The starting design is an antibody Fv, a pair of heavy and light variable domains, with no settled way of sitting on its target, a DUF427-domain-containing protein from Dothideomycetes. All structures and binding outcomes here are predicted, not measured.

Target: MPIATALVNGHIVASTTTPETVDGNLYFPPSSLTKSYFTPTDTKTHCPYKGDASYYTITTNNTEVKDAAWYYPEPRAGFEKIKGYVAFYKGKAGVEVKNE

Starting design: VH: EVQLVESGGGLVQPKGSLKLSCAASGFTFSDSNMNWVRQAPGKGLEWVARINNKLQGSVTYYADSVKDRFTISRDDSQSMLYLQMNNLKTEDTAMYYCVRYYGDYWGQGTSVTVSS VL: DIQMTQSPASLSASVGETVTITCRASGNVKGELAWFQQKQGKSPQLLVYNAKYLFDGVPSRFSGSGSGTQYSLKINSLQPEDFGSYYCQHSYLILRTFGGGTKLEIK

Predicted complex (target, then binder):
């Protein structure tokens, strides 16, 4: 049974056996987050399919990765399964996502 | 109004190189995942490459048929998408489309012909 | 890789008829499938995303359905502007595989 894990600068910030997959990205349930690492930001982006994304900055041991994760609080029709679920930027330094 | 305008196509010999450009306007370009899709004459659509948006790290992905020969890139300050095509083959002959996301907007295309 | 097999490759129909085009995936794409229309000499246009949801401005005579590996696009009461080519595309994984296309011609 694989466990999806998100790490930021070596710290596990989310872990679940029930992720969702959309467009090749793992989306973590809100309950799987270690929320003390996460700070919402004012950053927004728009996807014409999924809707408006909101972002978190992740801070671990005084090190900050700005806008390191995104989520859709009110996704468009067809994406209800990821409402509030969190995906992580694998391309940012220090951010790692695995499903093992 | 969203606009995607491709340029840089033309006639090129096999093993040659060509760089395509796509000028974007009418939306926040840095927010968008961008793609190149091609269509050989009389054939269907073939996805070529994708580059993620700035906040998703501008990570790139390629079809196996173009991997190691083509490079997708973006310049968010100028709202430009690029496709560098090296070691071109006759099977690369196609209309090349600049495509936002999964295809909610497509450019008009730029034609590439690889022929001796 | 997930391959998309689209059928039929071509189809002749009259205005007012109802037609169905199918797309079969070699693996489960979990509903992440789009349909595109390409009129002769034009760029493709999005019709349906996530298997069954109409994109903005698409007439209600178009409908998508399906799940798993089997998907369909249905066009009720064909209009003259509906003739052209139709493509399915999955977006489940990073790769973006199109079906081979269906050319819809006037009978």
């Amino acid at each position: 049974m694989p466990i999806a894990t998100a790490l930021v600068n070596g710290h596990i910030v989310a872990s679940t056996t029930t992720p969702e997959t959309v467009d090749g990205n793992l989306y973590f349930p809100p309950s799987s987050l270690t929320k003390s690492y996460f700070t919402p930001t004012d950053t927004k982006t728009h996807c014409p399919y999924k809707g408006d994304a909101s972002y978190y900055t992740i801070t671990t041991n005084n090190t900050e990765v700005k806008d390191a994760a995104w989520y859709y609080p009110e996704p468009r029709a067809g994406f209800e399964k990821i409402k509030g679920y969190v995906a992580f930027y694998k391309g940012k330094a220090g951010v790692e996502v695995k499903n093992e | 109004e969203v606009q995607l305008v491709e340029s840089g196509g033309g006639l090129v010999q096999p093993k040659g190189s060509l760089k395509l450009s796509c000028a974007a306007s009418g939306f926040t370009f840095s927010d968008s995942n961008m793609n190149w899709v091609r269509q050989a004459p009389g054939k269907g659509l073939e996805w070529v490459a994708r580059i993620n948006n700035k906040l998703q790290g501008s990570v790139t992905y390629y079809a196996d048929s173009v991997k190691d020969r083509f490079t997708i890139s973006r310049d968010d300050s100028q709202s430009m998408l690029y496709l560098q095509m090296n070691n071109l083959k006759t099977e690369d002959t196609a209309m090349y489309y600049c495509v936002r996301y999964y295809g909610d907007y497509w450019g008009q295309g730029t034609s590439v012909t690889v022929s001796s | 890789d997930i391959q998309m097999t689209q059928s039929p490759a071509s189809l002749s129909a009259s205005v007012g008829e109802t037609v169905t085009i199918t797309c079969r995936a070699s693996g489960n794409v979990k509903g992440e499938l789009a349909w595109f229309q390409q009129k002769q000499g034009k760029s493709p246009q999005l019709l349906v995303y996530n298997a069954k949801y109409l994109f903005d401005g698409v007439p209600s005579r178009f409908s998508g359905s399906g799940s798993g590996t089997q998907y369909s696009l249905k066009i009720n009461s064909l209009q003259p502007e509906d003739f052209g080519s139709y493509y399915c595309q999955h977006s489940y994984l990073i790769l973006r595989t199109f079906g081979g296309g269906t050319k819809l011609e006037i009978k």

Residues are numbered sequentially along each chain, not by an antibody scheme. Each step is compared with the baseline, the best design up to that point.

## Step 1: Light Tyr49

Per the model, light Tyr49→Val probably impairs recognition of the target. This framework position trades a broad aromatic ring for a short, branched side chain, but neither version docks reliably, so contacts cannot explain the loss. Light Tyr49 stays.

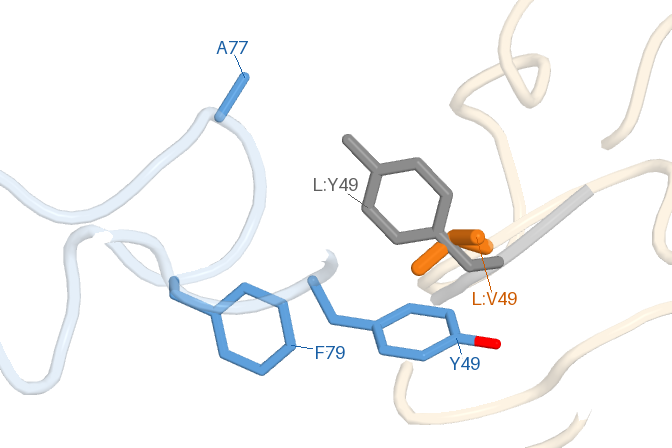
Light Tyr49→Val, with the old side chain in gray, the new one in orange, and target Tyr49, Ala77 and Phe79 in blue. Here and below, any dashes link polar atoms that lie close in one sampled model; only those that persist from model to model count as bonds in the text.

## Step 2: Heavy Tyr101

Once heavy Tyr101→Phe is made in CDR-H3, the predicted interaction remains about as in the baseline. The replacement removes only a hydroxyl, and with the placement still uncertain we cannot say what that group faces. The baseline is unchanged.

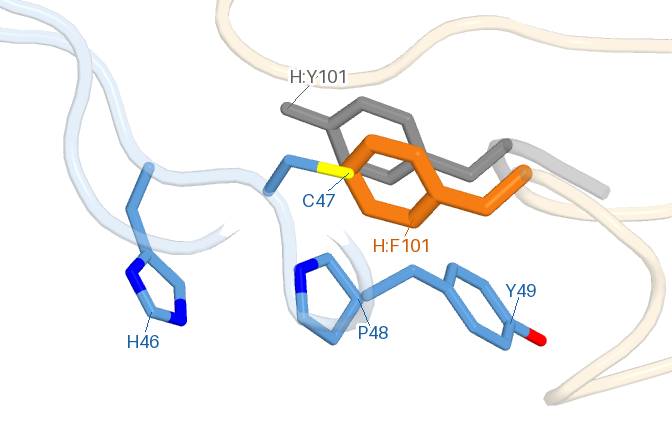
Heavy Tyr101→Phe beside target His46, Cys47, Pro48 and Tyr49.

## Step 3: Heavy Asp104

Under heavy Asp104→Gly, predicted affinity goes down. Glycine removes a carboxylate and may loosen CDR-H3, though without a dependable pose for either design that is conjecture. The aspartate is kept.

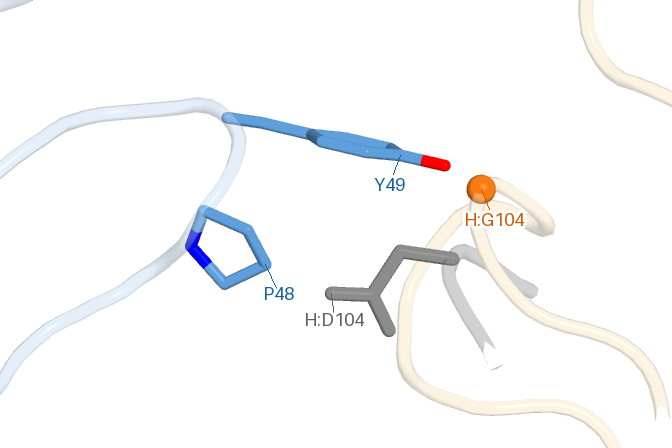
Heavy Asp104→Gly with target Pro48 and Tyr49.

## Step 4: Heavy Arg50

According to the model, heavy Arg50→Trp in CDR-H2 probably enhances recognition a great deal. The Fv now takes a well-defined position, with the indole resting against target Asp23. Arginine might seem the natural partner for an aspartate, but a broad, rigid ring may offer this target loop a better-shaped surface. Heavy Trp50 enters the baseline.

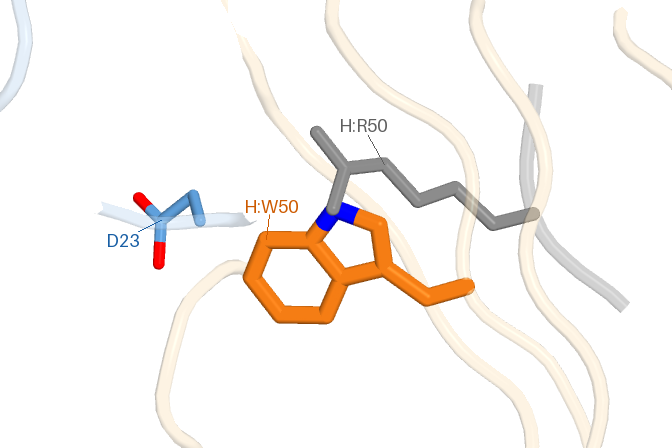
Heavy Arg50→Trp next to target Asp23.

## Step 5: Light Leu93

With light Leu93→Pro in CDR-L3, the modelled interaction is strengthened. Both residues lie against target Thr21 and make a main-chain hydrogen bond with the backbone of target Gly24, so the contacts do not explain the gain. Proline may stiffen the loop in a shape that already fits. It is carried forward.

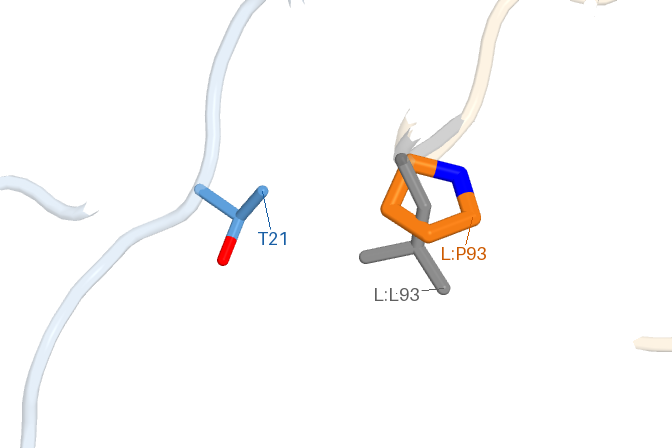
Light Leu93→Pro beside target Thr21.

## Step 6: Heavy Tyr101 and Tyr102

Under heavy Tyr101→Glu and Tyr102→Leu, computed affinity falls sharply. Heavy Tyr101 covers target Cys47, Pro48 and Tyr49 and hydrogen-bonds to the backbone of target His46; glutamate keeps only the proline contact. Heavy Tyr102 hydrogen-bonds to target Asp23 and Lys50 while leaning on target Asp23, Tyr49 and Phe79; leucine reaches only the tyrosine.

Elsewhere, heavy Gln56, heavy Asp104 and light Pro93 lose hydrogen bonds, while heavy Lys54 and light Tyr49 gain contacts. Stripping aromatic surface from CDR-H3 is the likely cost, though the two replacements cannot be weighed separately. Neither is kept.

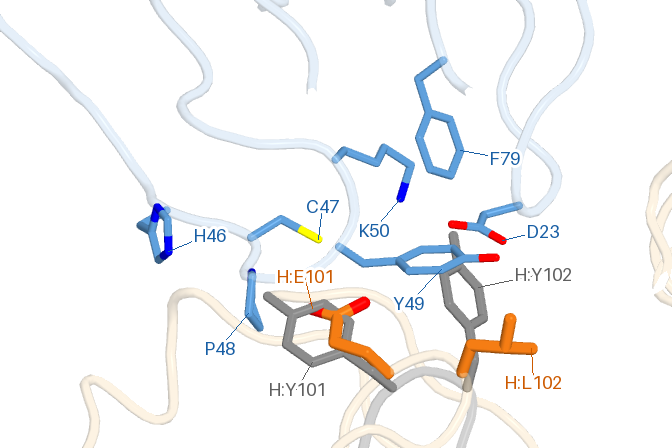
Heavy Tyr101→Glu and Tyr102→Leu among target Asp23, His46 through Lys50, and Phe79.

## Step 7: Light Tyr92 and Pro93

The model suggests that light Tyr92→His with Pro93→Ala severely impairs recognition. In the baseline, light Tyr92 only grazes target Thr21, while light Pro93 sits against it and shares a backbone hydrogen bond with target Gly24. The variant no longer docks convincingly. A looser CDR-L3 could be responsible, but so could the histidine, and both replacements are dropped.

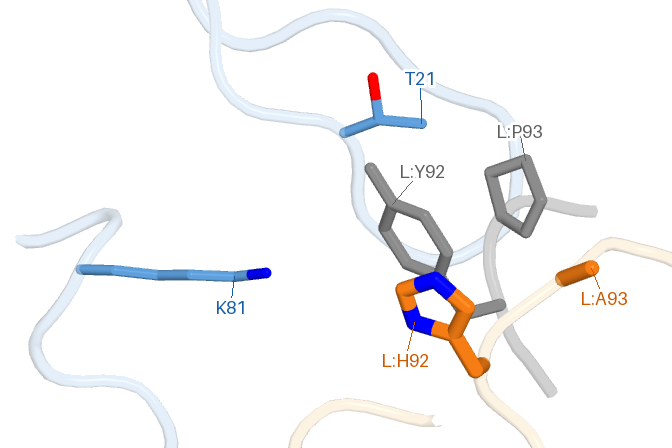
Light Tyr92→His and Pro93→Ala with target Thr21 and Lys81.

## Step 8: Heavy Asn52

Once heavy Asn52→Gln is made in CDR-H2, the predicted interaction is badly undermined. Asparagine just brushes target Asp23 and Asn25, whereas the longer glutamine hydrogen-bonds to the backbone of that aspartate. Meanwhile, heavy Gln56 loses its hydrogen bond to target Tyr55, and heavy Tyr61 loses those to target Gly24 and Lys90. The extra methylene may buy a local bond by pushing its neighbors out of register. The asparagine stays.

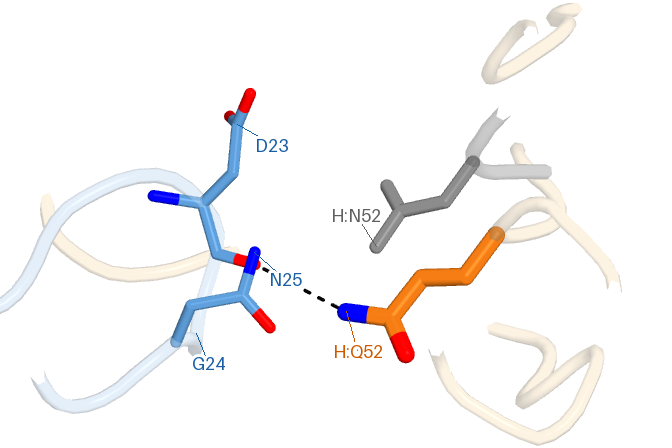
Heavy Asn52→Gln near target Asp23, Gly24 and Asn25.

## Step 9: Heavy Asn53 and Tyr101

Under heavy Asn53→Met and Tyr101→Phe, predicted affinity goes up. In CDR-H2, the asparagine has no consistent partner, whereas methionine settles against target Thr45. Phenylalanine retains the packing against target Cys47, Pro48 and Tyr49 but gives up the hydrogen bond to the backbone of target His46. Heavy Asp31 also loses its bond to that backbone, and heavy Leu55 leaves target Thr45.

The new nonpolar contact may outweigh these losses, but this step alone cannot divide the credit. Both replacements join the baseline.

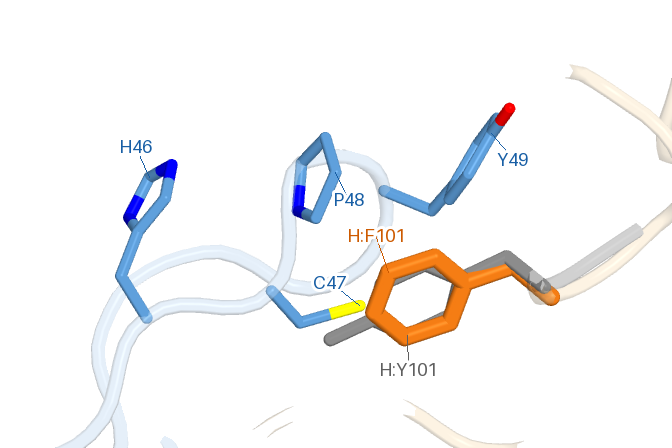
Heavy Tyr101→Phe alongside target His46, Cys47, Pro48 and Tyr49.

## Step 10: Heavy Met53

Per the model, heavy Met53→Ser probably weakens recognition. Serine loses the contact with target Thr45 and finds no lasting substitute. Heavy Asp31 and Leu55 recover their earlier contacts, and the heavy Asp104 backbone bonds to target Tyr49, yet these do not compensate. This suggests that methionine's nonpolar reach matters in itself, and it is retained.

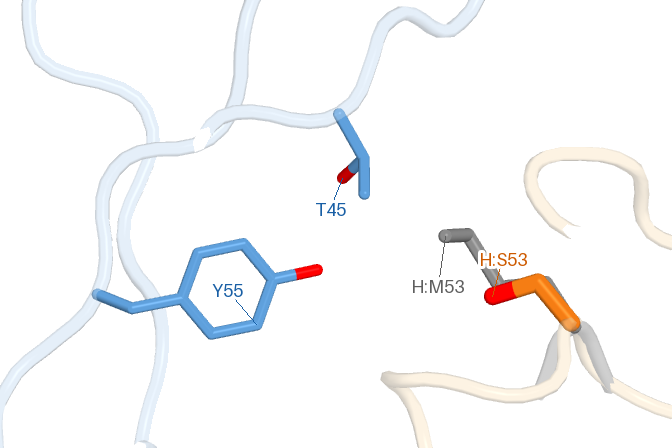
Heavy Met53→Ser with target Thr45 and Tyr55.

## Step 11: Heavy Leu55 and Tyr102

With heavy Leu55→Val and Tyr102→Ser in place, the computed interaction is greatly weakened. Valine touches target Tyr55 as leucine does. Serine keeps only target Tyr49, losing target Asp23, Lys50 and Phe79. New bonds from the CDR-H3 backbone to target Tyr49 appear, but heavy Gln56 and Asp104 lose side-chain bonds. As in step 6, suspicion falls on the missing heavy Tyr102, although neither step isolates it. The baseline stands.

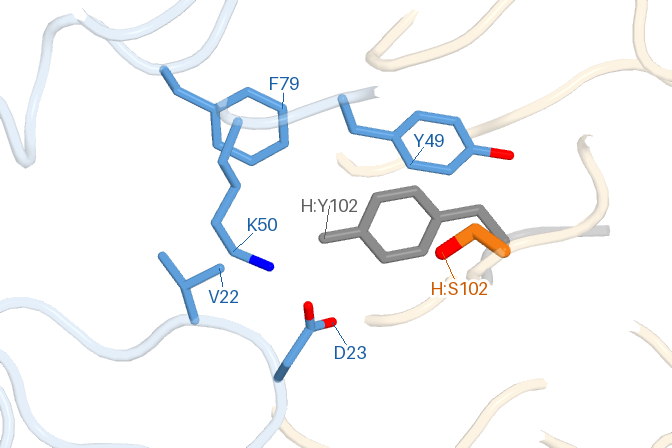
Heavy Tyr102→Ser among target Val22, Asp23, Tyr49, Lys50 and Phe79.

## Step 12: Heavy Gln56 and Asp104

Under heavy Gln56→Arg and Asp104→Trp, expected affinity drops steeply. The glutamine hydrogen-bonds to target Tyr55 and Tyr72 and rests on target Trp70, while the aspartate touches and hydrogen-bonds to target Tyr49. Both replacements add bulk and alter charge, which may spoil these fits, but the variant has no trustworthy pose to inspect. Neither is adopted.

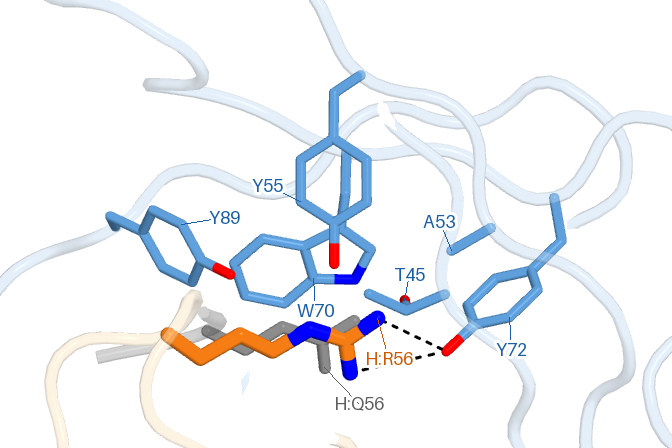
Heavy Gln56→Arg amid target residues including Tyr55, Trp70, Tyr72 and Tyr89.

## Step 13: Heavy Trp50 and Asn52

In the model, heavy Trp50→Arg with Asn52→Gln probably impairs recognition. Arginine still lies against target Asp23, and both new side chains hydrogen-bond to its backbone. However, heavy Tyr61 loses its bond to target Gly24, and heavy Tyr102 its bond to target Lys50. Again, new bonds here seem to cost others nearby. The penalty is milder than for glutamine alone in step 8, though the baselines differ, so the effects may not simply add. The pair is discarded.

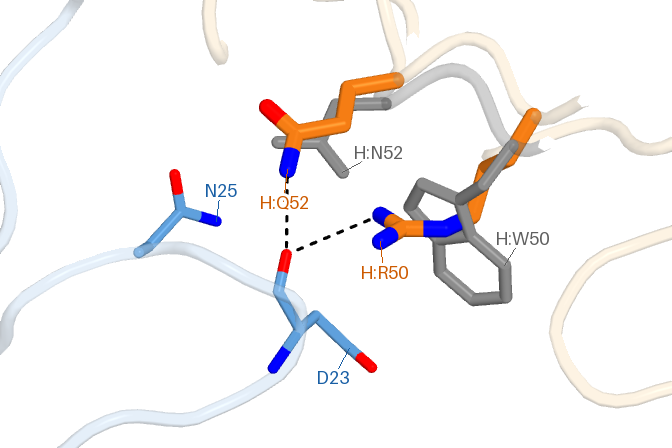
Heavy Trp50→Arg and Asn52→Gln beside target Asp23 and Asn25.

## Step 14: Heavy Gln56 and light Pro93

Once heavy Gln56→Val and light Pro93→Ser are made, the predicted interaction is severely undermined, and the Fv loses its defined placement. Valine cannot supply glutamine's hydrogen bonds to target Tyr55 and Tyr72. The proline only skims target Thr21 and Gly24 in this baseline, but serine may relax its loop. Either could be to blame, and neither is kept.

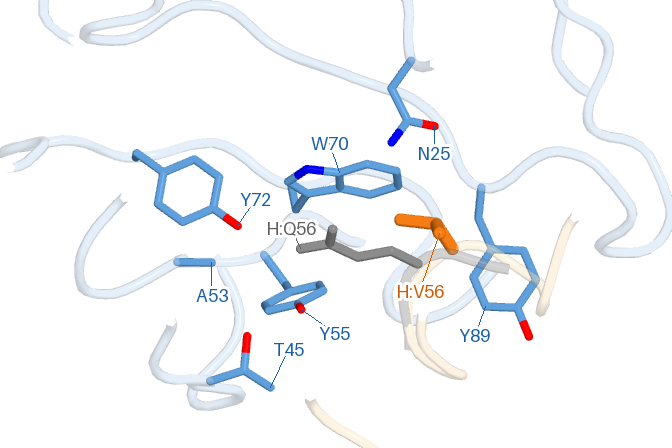
Heavy Gln56→Val, laid onto the earlier design's pose, with target residues including Tyr55, Trp70 and Tyr72.

## Step 15: Heavy Asp31 and Phe101

Under heavy Asp31→Asn and Phe101→Trp, modelled affinity goes down. The CDR-H1 residue still touches target Thr45, and the larger ring still covers target Cys47, Pro48 and Tyr49. Heavy Asp104 now bonds to target Tyr49 through its backbone instead of its side chain, and light Pro93 closes on target Thr21. These shifts do not clearly explain the loss, which could reflect the added bulk or the missing charge. The baseline is retained.

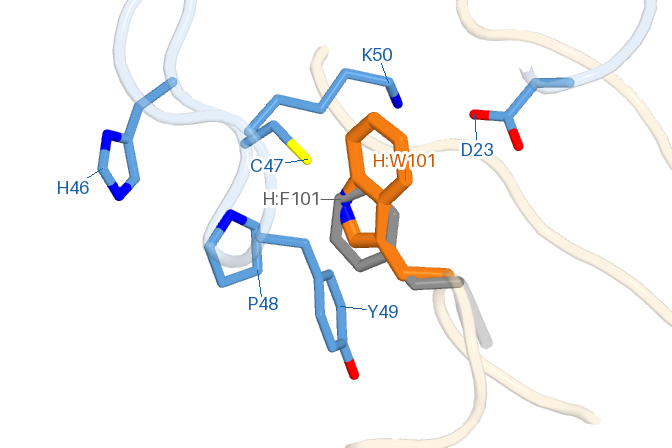
Heavy Phe101→Trp with target Asp23 and His46 through Lys50.

## What the target wants

The best design is the one from step 9, carrying heavy Arg50→Trp, Asn53→Met and Tyr101→Phe with light Leu93→Pro. It is predicted to bind far better than the start, through a confidently modelled interface.

Final design: VH: EVQLVESGGGLVQPKGSLKLSCAASGFTFSDSNMNWVRQAPGKGLEWVAWINMKLQGSVTYYADSVKDRFTISRDDSQSMLYLQMNNLKTEDTAMYYCVRFYGDYWGQGTSVTVSS VL: DIQMTQSPASLSASVGETVTITCRASGNVKGELAWFQQKQGKSPQLLVYNAKYLFDGVPSRFSGSGSGTQYSLKINSLQPEDFGSYYCQHSYPILRTFGGGTKLEIK

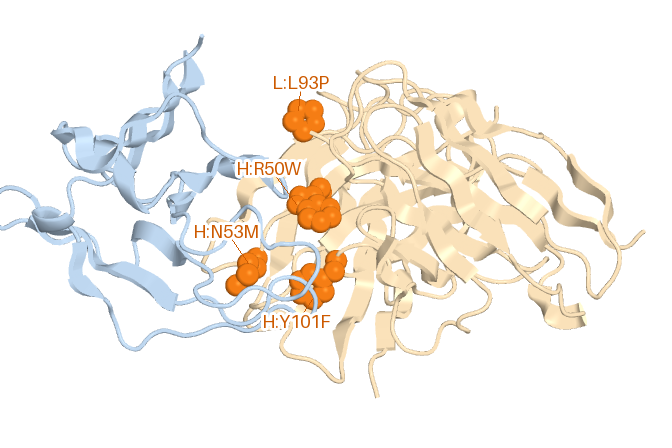
The final complex, with the target in pale blue, the binder in pale orange, and side chains that differ from the start as orange spheres.

The predictions favor aromatic rings against the target's loops. Heavy Trp50 on target Asp23 brings the largest gain. Heavy Phe101 covers target Cys47 through Tyr49, and heavy Tyr102 combines ring packing with hydrogen bonds to target Asp23 and Lys50. Target Tyr49 is further enclosed by heavy Asp104 and light Leu46, Tyr49 and Phe55.

Around this center, the favored arrangement has a long nonpolar side chain at heavy 53 for target Thr45, glutamine's amide at heavy 56 for target Tyr55 and Tyr72, the shorter asparagine at heavy 52, and proline at light 93. Light Arg96 and Glu32 form salt bridges with target Asp23 and Lys81, respectively, though no step tests them.

The predictions argue against lengthening heavy Asn52 or trimming heavy Met53, heavy Asp104 or light Tyr49. On the evidence of paired replacements only, they also disfavor removing the CDR-H3 rings, enlarging heavy 101 or replacing heavy Gln56. An added hydrogen bond is no sure gain on this surface, because the fit of its neighbors appears to matter more.